# Reading the interface between a minibinder and HrpA

The starting design is an 87-residue, three-helix minibinder aimed at a portion of HrpA, an ATP-dependent helicase from Enterobacterales.

Target sequence: MFNINKSQLSGLVYRGFVTGNGYQRLGDTLRYLHGIERRLEKLPVDPHSDQARMLKVQAVEQAWQSWRNKLPPQCQDDEEVQAIRWMLEELRISYFAQQLGTPYPISDKRILQAMEQLG

Starting binder: HVNPAGYSDAQVEELLRQIELTTDKVQVKDPTVPLLGDGVSPEQVVRQLEAMLARAEDPLRKEALESALRAFRRYARRAARKRARRQ

Modelled complex:
């Protein structure tokens, strides 16, 4: 059984994360890590609700990865495409650590719409 | 010469320190994720920032990268001390 946060944490703190995420996103990176901390604190209280929310996040993440893979290779790393990856982190905040706040409204529908708008 | 990201040198250093501490807390509960990954040294991150600085042409971007580099060099030195103490 893989750990509940392994994939998310590996995407936030990894070899080269300061330059890969961008130094301007250090504050966001910390807030997302606090989100993981809050999720783990609440997990024993209601693990079924946690799993249901995680499945919804996984579905949106899989949709994003499938959509990104269909783009021409030179477009896959565009700032606009990468911005959707960060919307997924905000979705996790809204599901698991809403009290930390998000800088803009977020939902699975908004993420799917952002992908459609880019093509 | 205002940094558009809004971070002073002290703020970058504190953010990196808090990222390390929070990652350690999460890893106590979920121990399989390394802080920097295998084969990545903090010194390699410093070199990557230096390369970005050498290519930067915008004065505001240069200043922001210099700020991040100063803070991350302090982080890298602390990480090296931790490794030396374990050996």
């Amino acid at each position: 059984m893989f750990n509940i946060n392994k994939s998310q944490l590996s995407g936030l703190v990894y070899r080269g994360f300061v330059t890969g995420n961008g130094y301007q996103r250090l504050g966001d990176t910390l807030r997302y890590l606090h989100g993981i901390e809050r999720r783990l604190e609440k997990l024993p209280v209601d693990p079924h609700s946690d799993q249901a929310r995680m499945l919804k996040v996984q579905a949106v993440e899989q949709a994003w990865q499938s959509w990104r893979n269909k783009l021409p290779p030179q477009c896959q790393d565009d700032e606009e495409v990468q911005a959707i990856r960060w919307m997924l982190e905000e979705l996790r905040i809204s599901y698991f650590a809403q009290q930390l706040g998000t800088p803009y409204p977020i939902s699975d529908k908004r993420i799917l719409q952002a992908m459609e708008q880019l093509g | 010469h205002v940094n558009p990201a809004g971070y002073s040198d002290a703020q970058v250093e504190e953010l990196l320190r808090q990222i390390e501490l929070t990652t350690d807390k999460v890893q106590v509960k979920d121990p399989t994720v390394p802080l920097l990954g295998d084969g990545v040294s903090p010194e390699q991150v410093v070199r990557q920032l230096e390369a970005m600085l050498a290519r930067a042409e915008d004065p505001l971007r240069k200043e922001a990268l210099e700020s991040a580099l100063r803070a991350f060099r302090r982080y890298a030195r602390r990480a090296a001390r931790k490794r030396a103490r374990r050996q």

The binder's first helix makes most of the contacts, lying along the target from Leu26 to Leu40. Its second helix touches target Thr19, and its third touches target Val18. Nothing here is measured in a lab: structures and outcomes alike are computed predictions.

Each candidate adds mutations to the template, meaning the best binder so far, and is compared with it.

## Candidate 1

Q: Binder Ile19 nestles among target Phe17, Thr29, Leu30 and Leu33, while Leu49 touches target Thr19 and Arg61 grazes target Tyr23. Would Ile19Phe + Leu49Met + Arg61Pro make the binder better?

A: Probably not; it looks worse, with no reliable pose predicted. Phenylalanine may crowd the interface and proline may disturb helix 3, but their effects cannot be separated here.

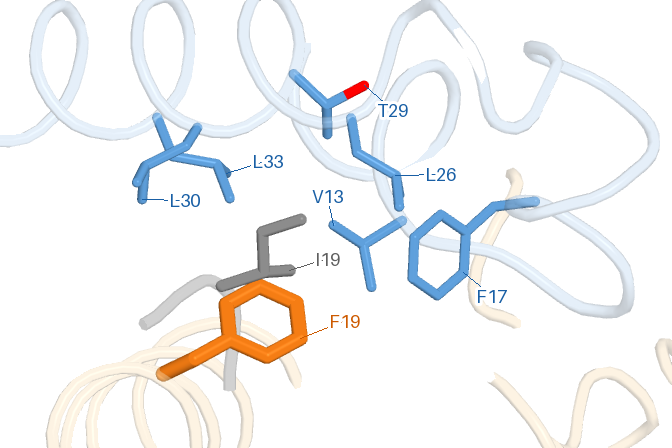
Ile19Phe on the template's pose near target Phe17, Leu30 and Leu33, with the old side chain gray, the new orange and target residues blue. Each close-up shows one of several predicted models, with close polar atoms joined by dashes; some don't hold up in repeat predictions, and the text doesn't count them.

## Candidate 2

Q: Val40, in a binder loop, has no stable target contact. Is the Val40Ile variant predicted to bind less well than the template?

A: No, comparable binding is predicted. Isoleucine only brushes target Val13, apparently too lightly to matter. The template stays.

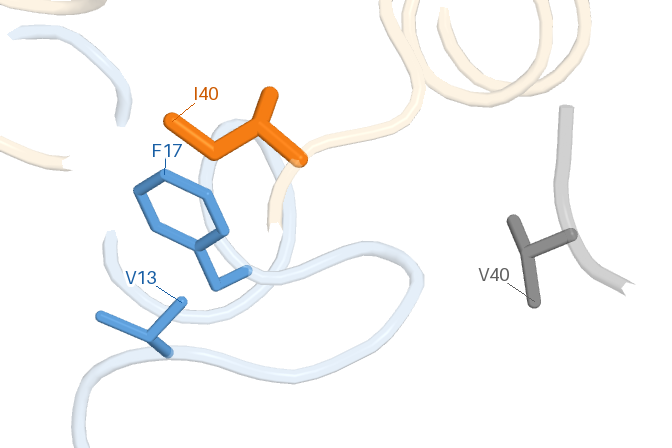
Val40Ile near target Val13 and Phe17, overlaid in the new pose.

## Candidate 3

Q: Gln18, on binder helix 1, rests against target Leu30. Before I order Gln18Trp, does it hurt predicted binding?

A: Yes, predicted binding suffers, and the complex becomes uncertain. A large ring might seem suited to a leucine neighbour, but perhaps there is no room.

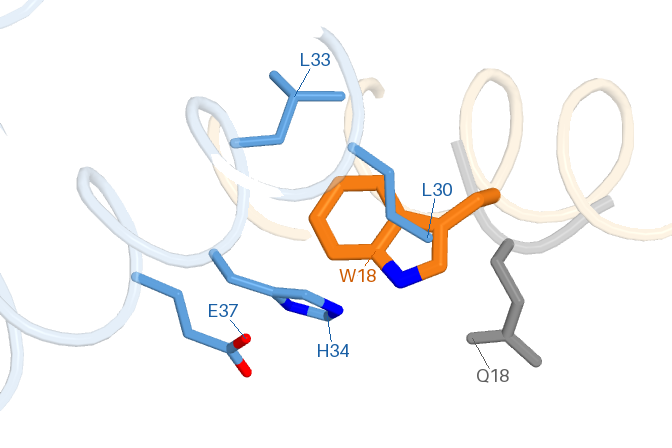
Gln18Trp on the template's pose near target Leu30 and His34.

## Candidate 4

Q: Val26, farther along binder helix 1, meets target Ile36 and Glu37. Is the target expected to be bound less tightly after Val26Glu?

A: Yes, less tightly in the prediction, with no dependable pose. The mutation probably sacrifices nonpolar packing, and it may set one negative charge against another at Glu37.

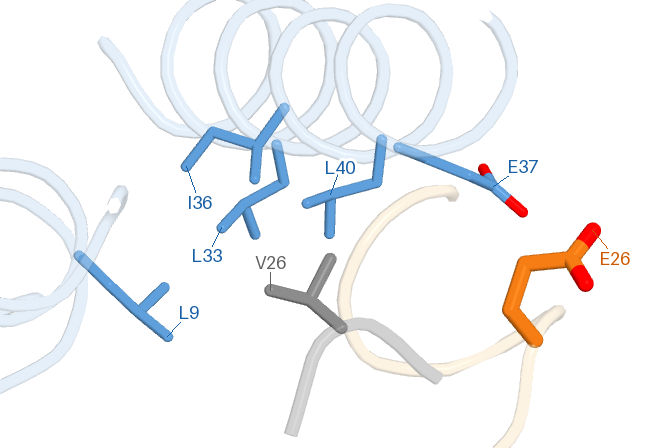
Val26Glu on the template's pose near target Ile36 and Glu37.

## Candidate 5

Q: Leu15, on binder helix 1, covers target Leu26 and Gly27. How does Leu15Lys look for binding?

A: Poor; modelled binding deteriorates and the placement is unresolved. This uncharged patch likely suits leucine better than a charged side chain that needs water.

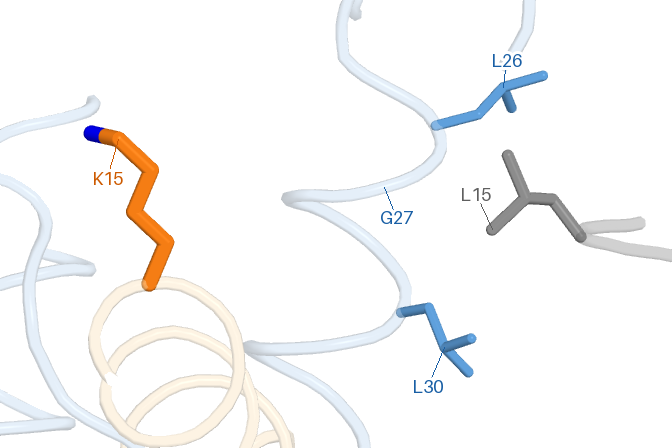
Leu15Lys on the template's pose near target Leu26 and Gly27.

## Candidate 6

Q: Binder Ile19 sits against target Phe17, Thr29, Leu30 and Leu33. Is Ile19Leu likely to make the binder stickier?

A: No, it is predicted to be less sticky, and no trustworthy pose emerges. The two side chains are equal in size but branch differently, suggesting that shape matters here.

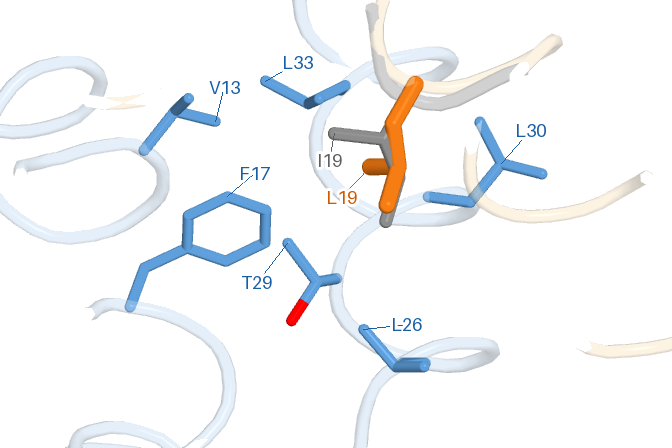
Ile19Leu beside target Phe17, Thr29, Leu30 and Leu33.

## Candidate 7

Q: Binder Val26 lies against target Ile36 and Glu37. Would Val26Ser make the binder better?

A: Probably not; it looks worse, and its position on the target is uncertain. Serine is uncharged, so lost nonpolar packing is the simplest explanation covering both it and glutamate.

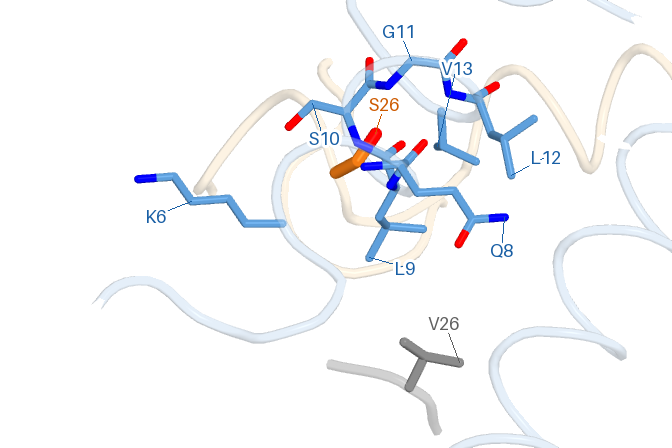
Val26Ser on the template's pose, with target Lys6, Leu9 and Val13.

## Candidate 8

Q: Binder loop residues Leu36 and Val40 lack lasting contacts, and Gln44 on helix 2 skims target Arg15. Would Leu36Ile + Val40Ala + Gln44Glu be expected to weaken binding?

A: No, similar binding is expected. The pose shifts and binder Leu16 reaches target Phe17, but none of the new residues holds onto the target. They appear peripheral in this pose, and the template is unchanged.

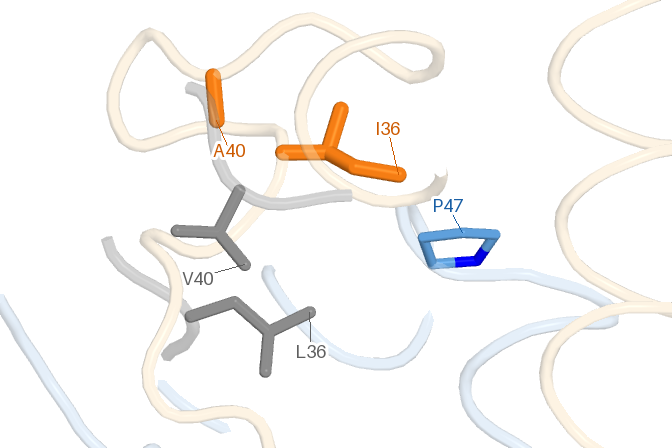
Leu36Ile and Val40Ala, overlaid in the new pose, with target Pro47.

## Candidate 9

Q: Binder Ile19 still faces target Phe17, Thr29, Leu30 and Leu33. Before I order Ile19Phe alone, does it hurt predicted binding?

A: Yes, computed binding suffers, without a convincing pose. The ring probably fits this site badly, which could be enough to explain candidate 1.

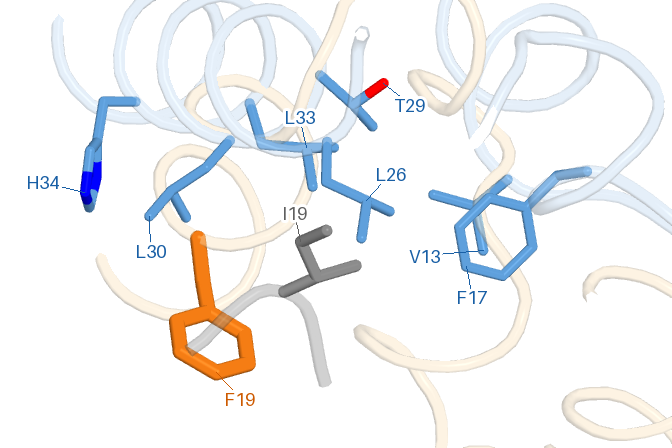
Ile19Phe on the template's pose near target Phe17, Leu30 and Leu33.

## Candidate 10

Q: On binder helix 1, Ile19 occupies the same site, Lys29 leans on target Leu40, and Pro31 grazes target Asn3. Is the target expected to be bound less tightly after Ile19Leu + Lys29Asn + Pro31Gly?

A: Yes, a looser hold is predicted, with no settled pose. Ile19Leu is unfavorable by itself, so this says little about the other mutations.

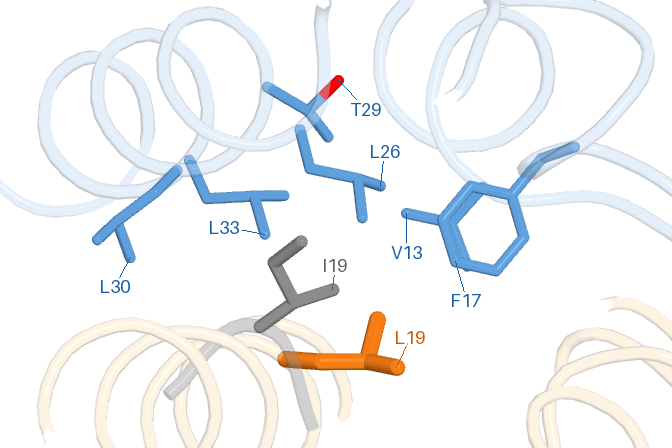
Ile19Leu among target Phe17, Thr29, Leu30 and Leu33.

## Candidate 11

Q: Asp30, near the end of binder helix 1, touches target Asn3. How does Asp30Tyr look for binding?

A: Very promising: predicted binding improves greatly, and this becomes the template. Tyrosine lies against target Asn5 and Lys6 and hydrogen-bonds to the Lys6 backbone. The pose shifts, bringing binder Val12, Leu16 and Leu36 onto target Leu26, Phe17 and Pro47, respectively, while binder Tyr7 releases target Gln24. The ring plausibly offers a broad packing surface that aspartate lacks.

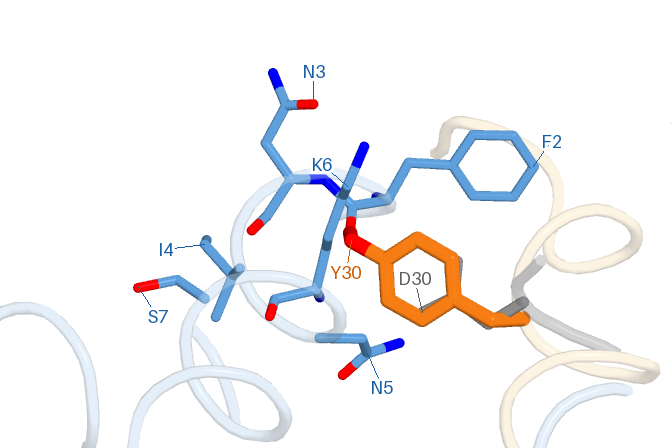
Asp30Tyr beside target Asn3, Asn5 and Lys6.

## Candidate 12

Q: Binder Tyr30 now engages target Asn5 and Lys6. Is Tyr30Gln likely to make the binder stickier?

A: No, it is predicted to be far less sticky. Glutamine touches target Asn3 and Asn5 and hydrogen-bonds to the Asn5 backbone, but the pose moves, losing contacts with target Leu26, Pro44 and Pro47. A hydrogen bond apparently cannot replace the ring.

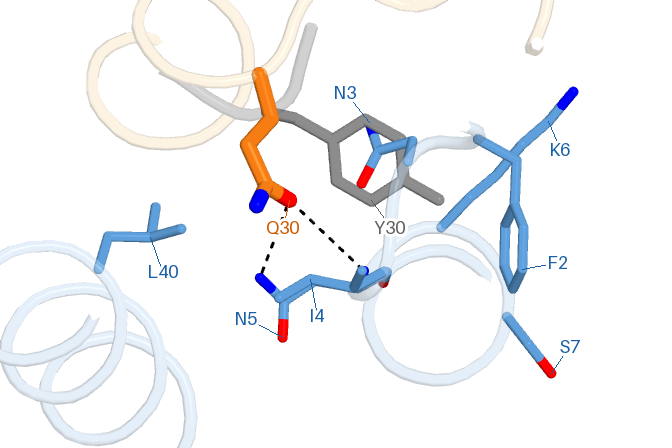
Tyr30Gln beside target Asn3, Asn5 and Lys6.

## Candidate 13

Q: Gln27, on binder helix 1, contacts target Leu9. Would Gln27Glu make the binder better?

A: Probably not; it looks unchanged, so the template stays. Glutamate keeps the contact, presumably through its similar carbon chain. Binder Tyr30 also reaches target Leu9, and the binder's Leu36 backbone hydrogen-bonds to target Gln51, without evident benefit.

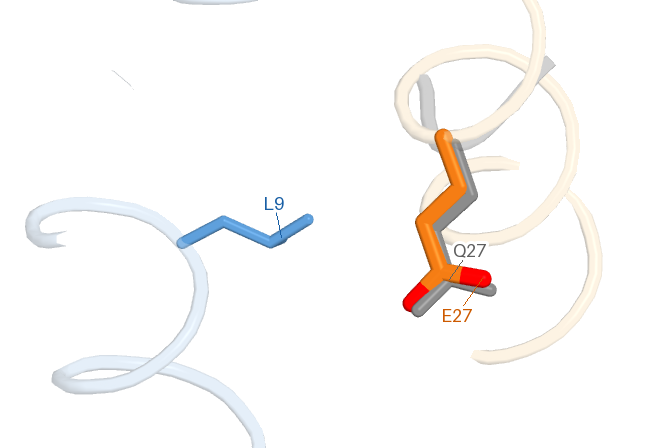
Gln27Glu beside target Leu9.

## Candidate 14

Q: Binder Glu57, in a loop, and Glu66, on helix 3, make no persistent contacts; Phe72 now rests on target Leu43, Pro44 and Pro47. Is the Glu57Lys + Glu66Arg + Phe72Trp variant predicted to bind less well than the template?

A: No; much better binding is predicted, and all three mutations enter the template. Trp72 keeps the same partners, while Lys57 and Arg66 stay clear of the target. Binder Lys25 gains packing against target Glu37, and Lys29 against Glu37 and Glu41, though Tyr30 gives up target Asn5 and its backbone hydrogen bond. The larger ring may cover the prolines better, or the added positive charge may suit the target's glutamates; neither is tested alone.

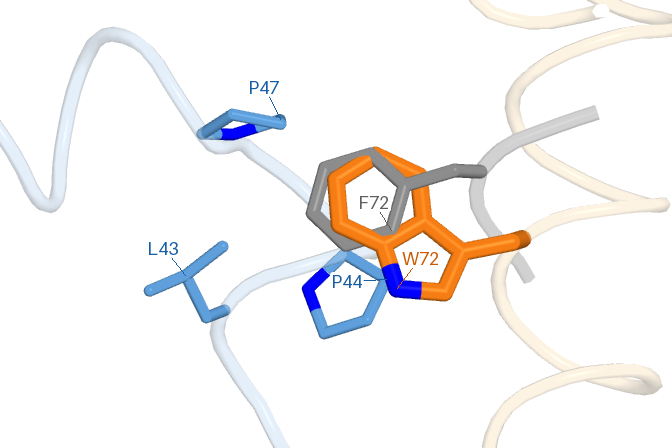
Phe72Trp against target Leu43, Pro44 and Pro47.

## Candidate 15

Q: In the binder's loop, Leu35 skims target Met1 and Asn3, and Leu36 covers target Pro47; on helix 3, Ala71 touches target Pro44. Before I order Leu35Met + Leu36Gly + Ala71Glu, does it hurt predicted binding?

A: Yes, predicted binding suffers badly. Met35 reaches target Leu43 and Glu71 stays on Pro44, but Gly36 only brushes target Gln51. Binder Lys29 loses target Glu37, Leu40 and Glu41, although Lys25 gains a salt bridge to Glu37. Uncovering Pro47 and crowding Pro44 are both plausible costs.

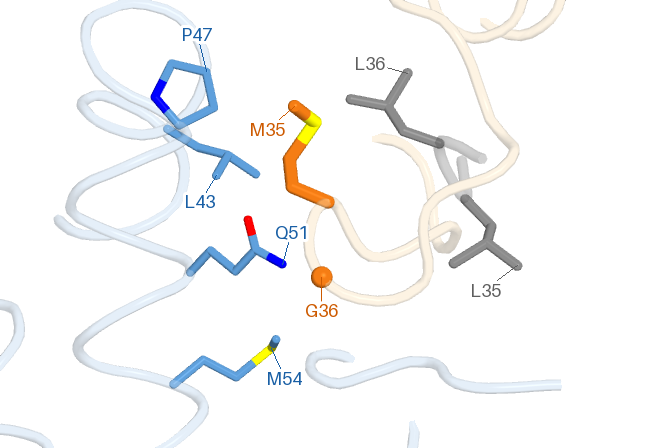
Leu35Met and Leu36Gly near target Leu43, Pro47 and Gln51, overlaid in the new pose.

## Candidate 16

Q: Binder Leu15, Lys25 and Ala71 touch target Leu26, Glu37 and Pro44, respectively. Is the target expected to be bound less tightly after Leu15Tyr + Lys25Asn + Ala71Glu?

A: Yes, far less tightly, by prediction. Tyr15 spreads over target Leu26, Gly27 and Leu30, Asn25 hydrogen-bonds to Glu37, and Glu71 remains on Pro44. However, binder Tyr7 loses its hydrogen bond to target Gly27, and Lys29 leaves target Glu37 and Leu40. Ala71Glu recurs from the previous candidate, making it a suspect, though an unproven one.

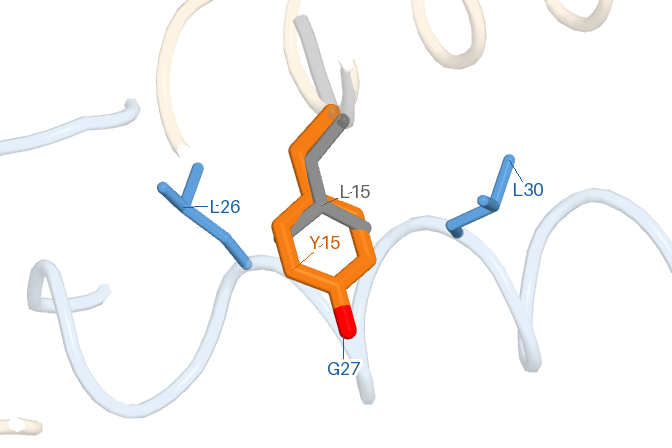
Leu15Tyr beside target Leu26, Gly27 and Leu30.

## Candidate 17

Q: Binder Asn3 has no regular partner, Ile19 sits in its usual site by target Phe17, and Arg78 on helix 3 hydrogen-bonds to the target's Val45 backbone. How does Asn3Leu + Ile19Leu + Arg78Val look for binding?

A: Very poor; modelled binding deteriorates sharply. Leu19 keeps isoleucine's partners, but neither Leu3 nor Val78 engages the target, and binder Lys29 loses target Glu37, Leu40 and Glu41. The missing hydrogen bond and a subtly poorer fit at position 19 may both contribute.

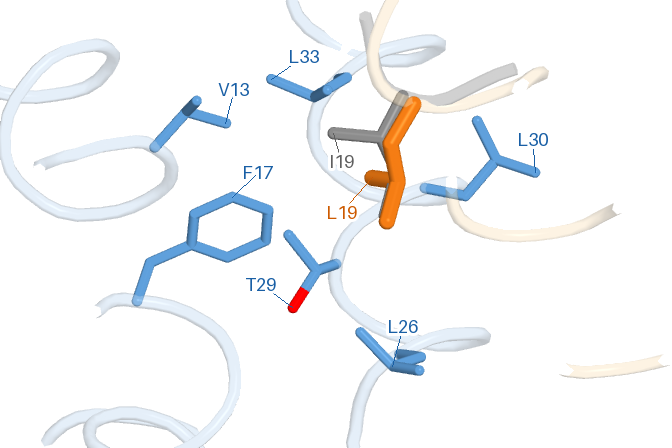
Ile19Leu next to target Phe17, Thr29, Leu30 and Leu33.

## Candidate 18

Q: Binder Ile19 keeps its site, Thr22 meets target Leu33 and His34, and Tyr30 now lies among target Ile4, Lys6, Leu9 and Leu40. Is Ile19Tyr + Thr22Ser + Tyr30Trp likely to make the binder stickier?

A: No, it is predicted to be much less sticky, with no credible pose. Tyr19 may fit badly, as inferred for phenylalanine, but the other mutations could also be responsible.

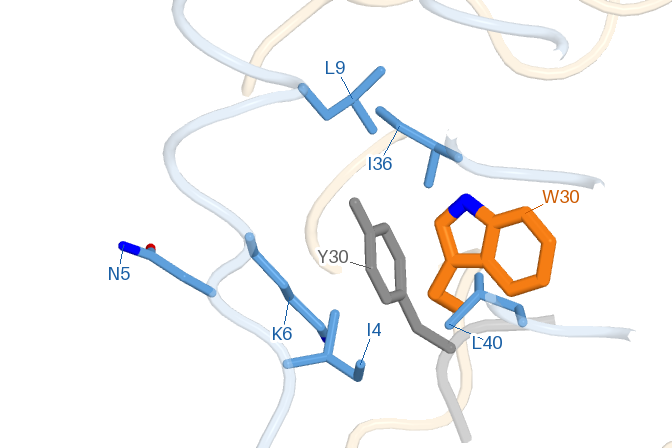
Tyr30Trp on the template's pose near target Ile4, Lys6, Leu9 and Leu40.

## Candidate 19

Q: Binder Ala71 sits against target Pro44. Would Ala71His make the binder better?

A: Probably not; it looks far worse. Histidine still touches Pro44, and binder Thr23 and Tyr75 reach target Leu9 and Pro44, respectively. Yet binder Lys25 and Lys29 lose their packing on target Glu37, and Lys29 also loses Glu41. A larger residue may wedge the surfaces apart, which would also fit both Ala71Glu candidates.

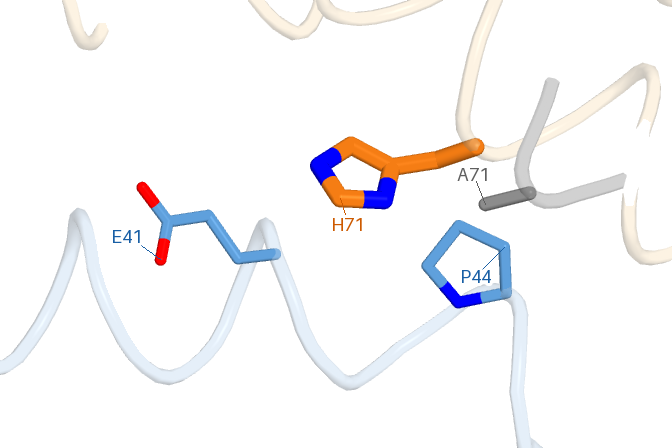
Ala71His near target Glu41 and Pro44.

## The resulting design

The best design is candidate 14, carrying Asp30Tyr + Glu57Lys + Glu66Arg + Phe72Trp. It is predicted to bind far better than the starting design, with a confidently modelled interface.

Final binder: HVNPAGYSDAQVEELLRQIELTTDKVQVKYPTVPLLGDGVSPEQVVRQLEAMLARAKDPLRKEALRSALRAWRRYARRAARKRARRQ

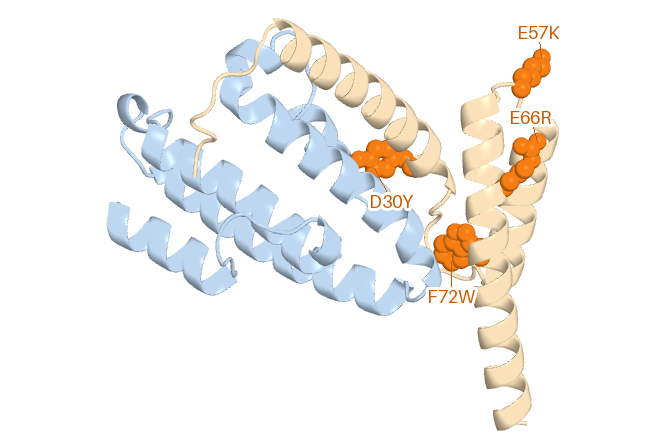
The whole final complex, with the target pale blue, the binder pale orange and side chains that differ from the start as orange spheres.

## What this target wants

Along binder helix 1, the predictions favor well-fitted nonpolar side chains: Leu15 on target Leu26, Ile19 among target Phe17, Thr29, Leu30 and Leu33, and Val26 against target Ile36 and Glu37. They strongly prefer tyrosine to aspartate or glutamine at binder position 30, facing target Ile4, Lys6, Leu9 and Leu40. Binder Lys25 and Lys29 complement the target's acidic Glu37 and Glu41, with a modelled salt bridge from Lys29 to Glu41.

Around target Leu43, Pro44 and Pro47, the predictions favor a small residue at binder position 71 beside an aromatic at 72. Binder Leu36 covers Pro47 and Arg78 bonds to the target's Val45 backbone, though their individual worth at this interface is untested.

The predictions argue against lysine at binder position 15, tryptophan at 18, leucine or aromatic rings at 19, polar residues at 26, and added bulk at 71.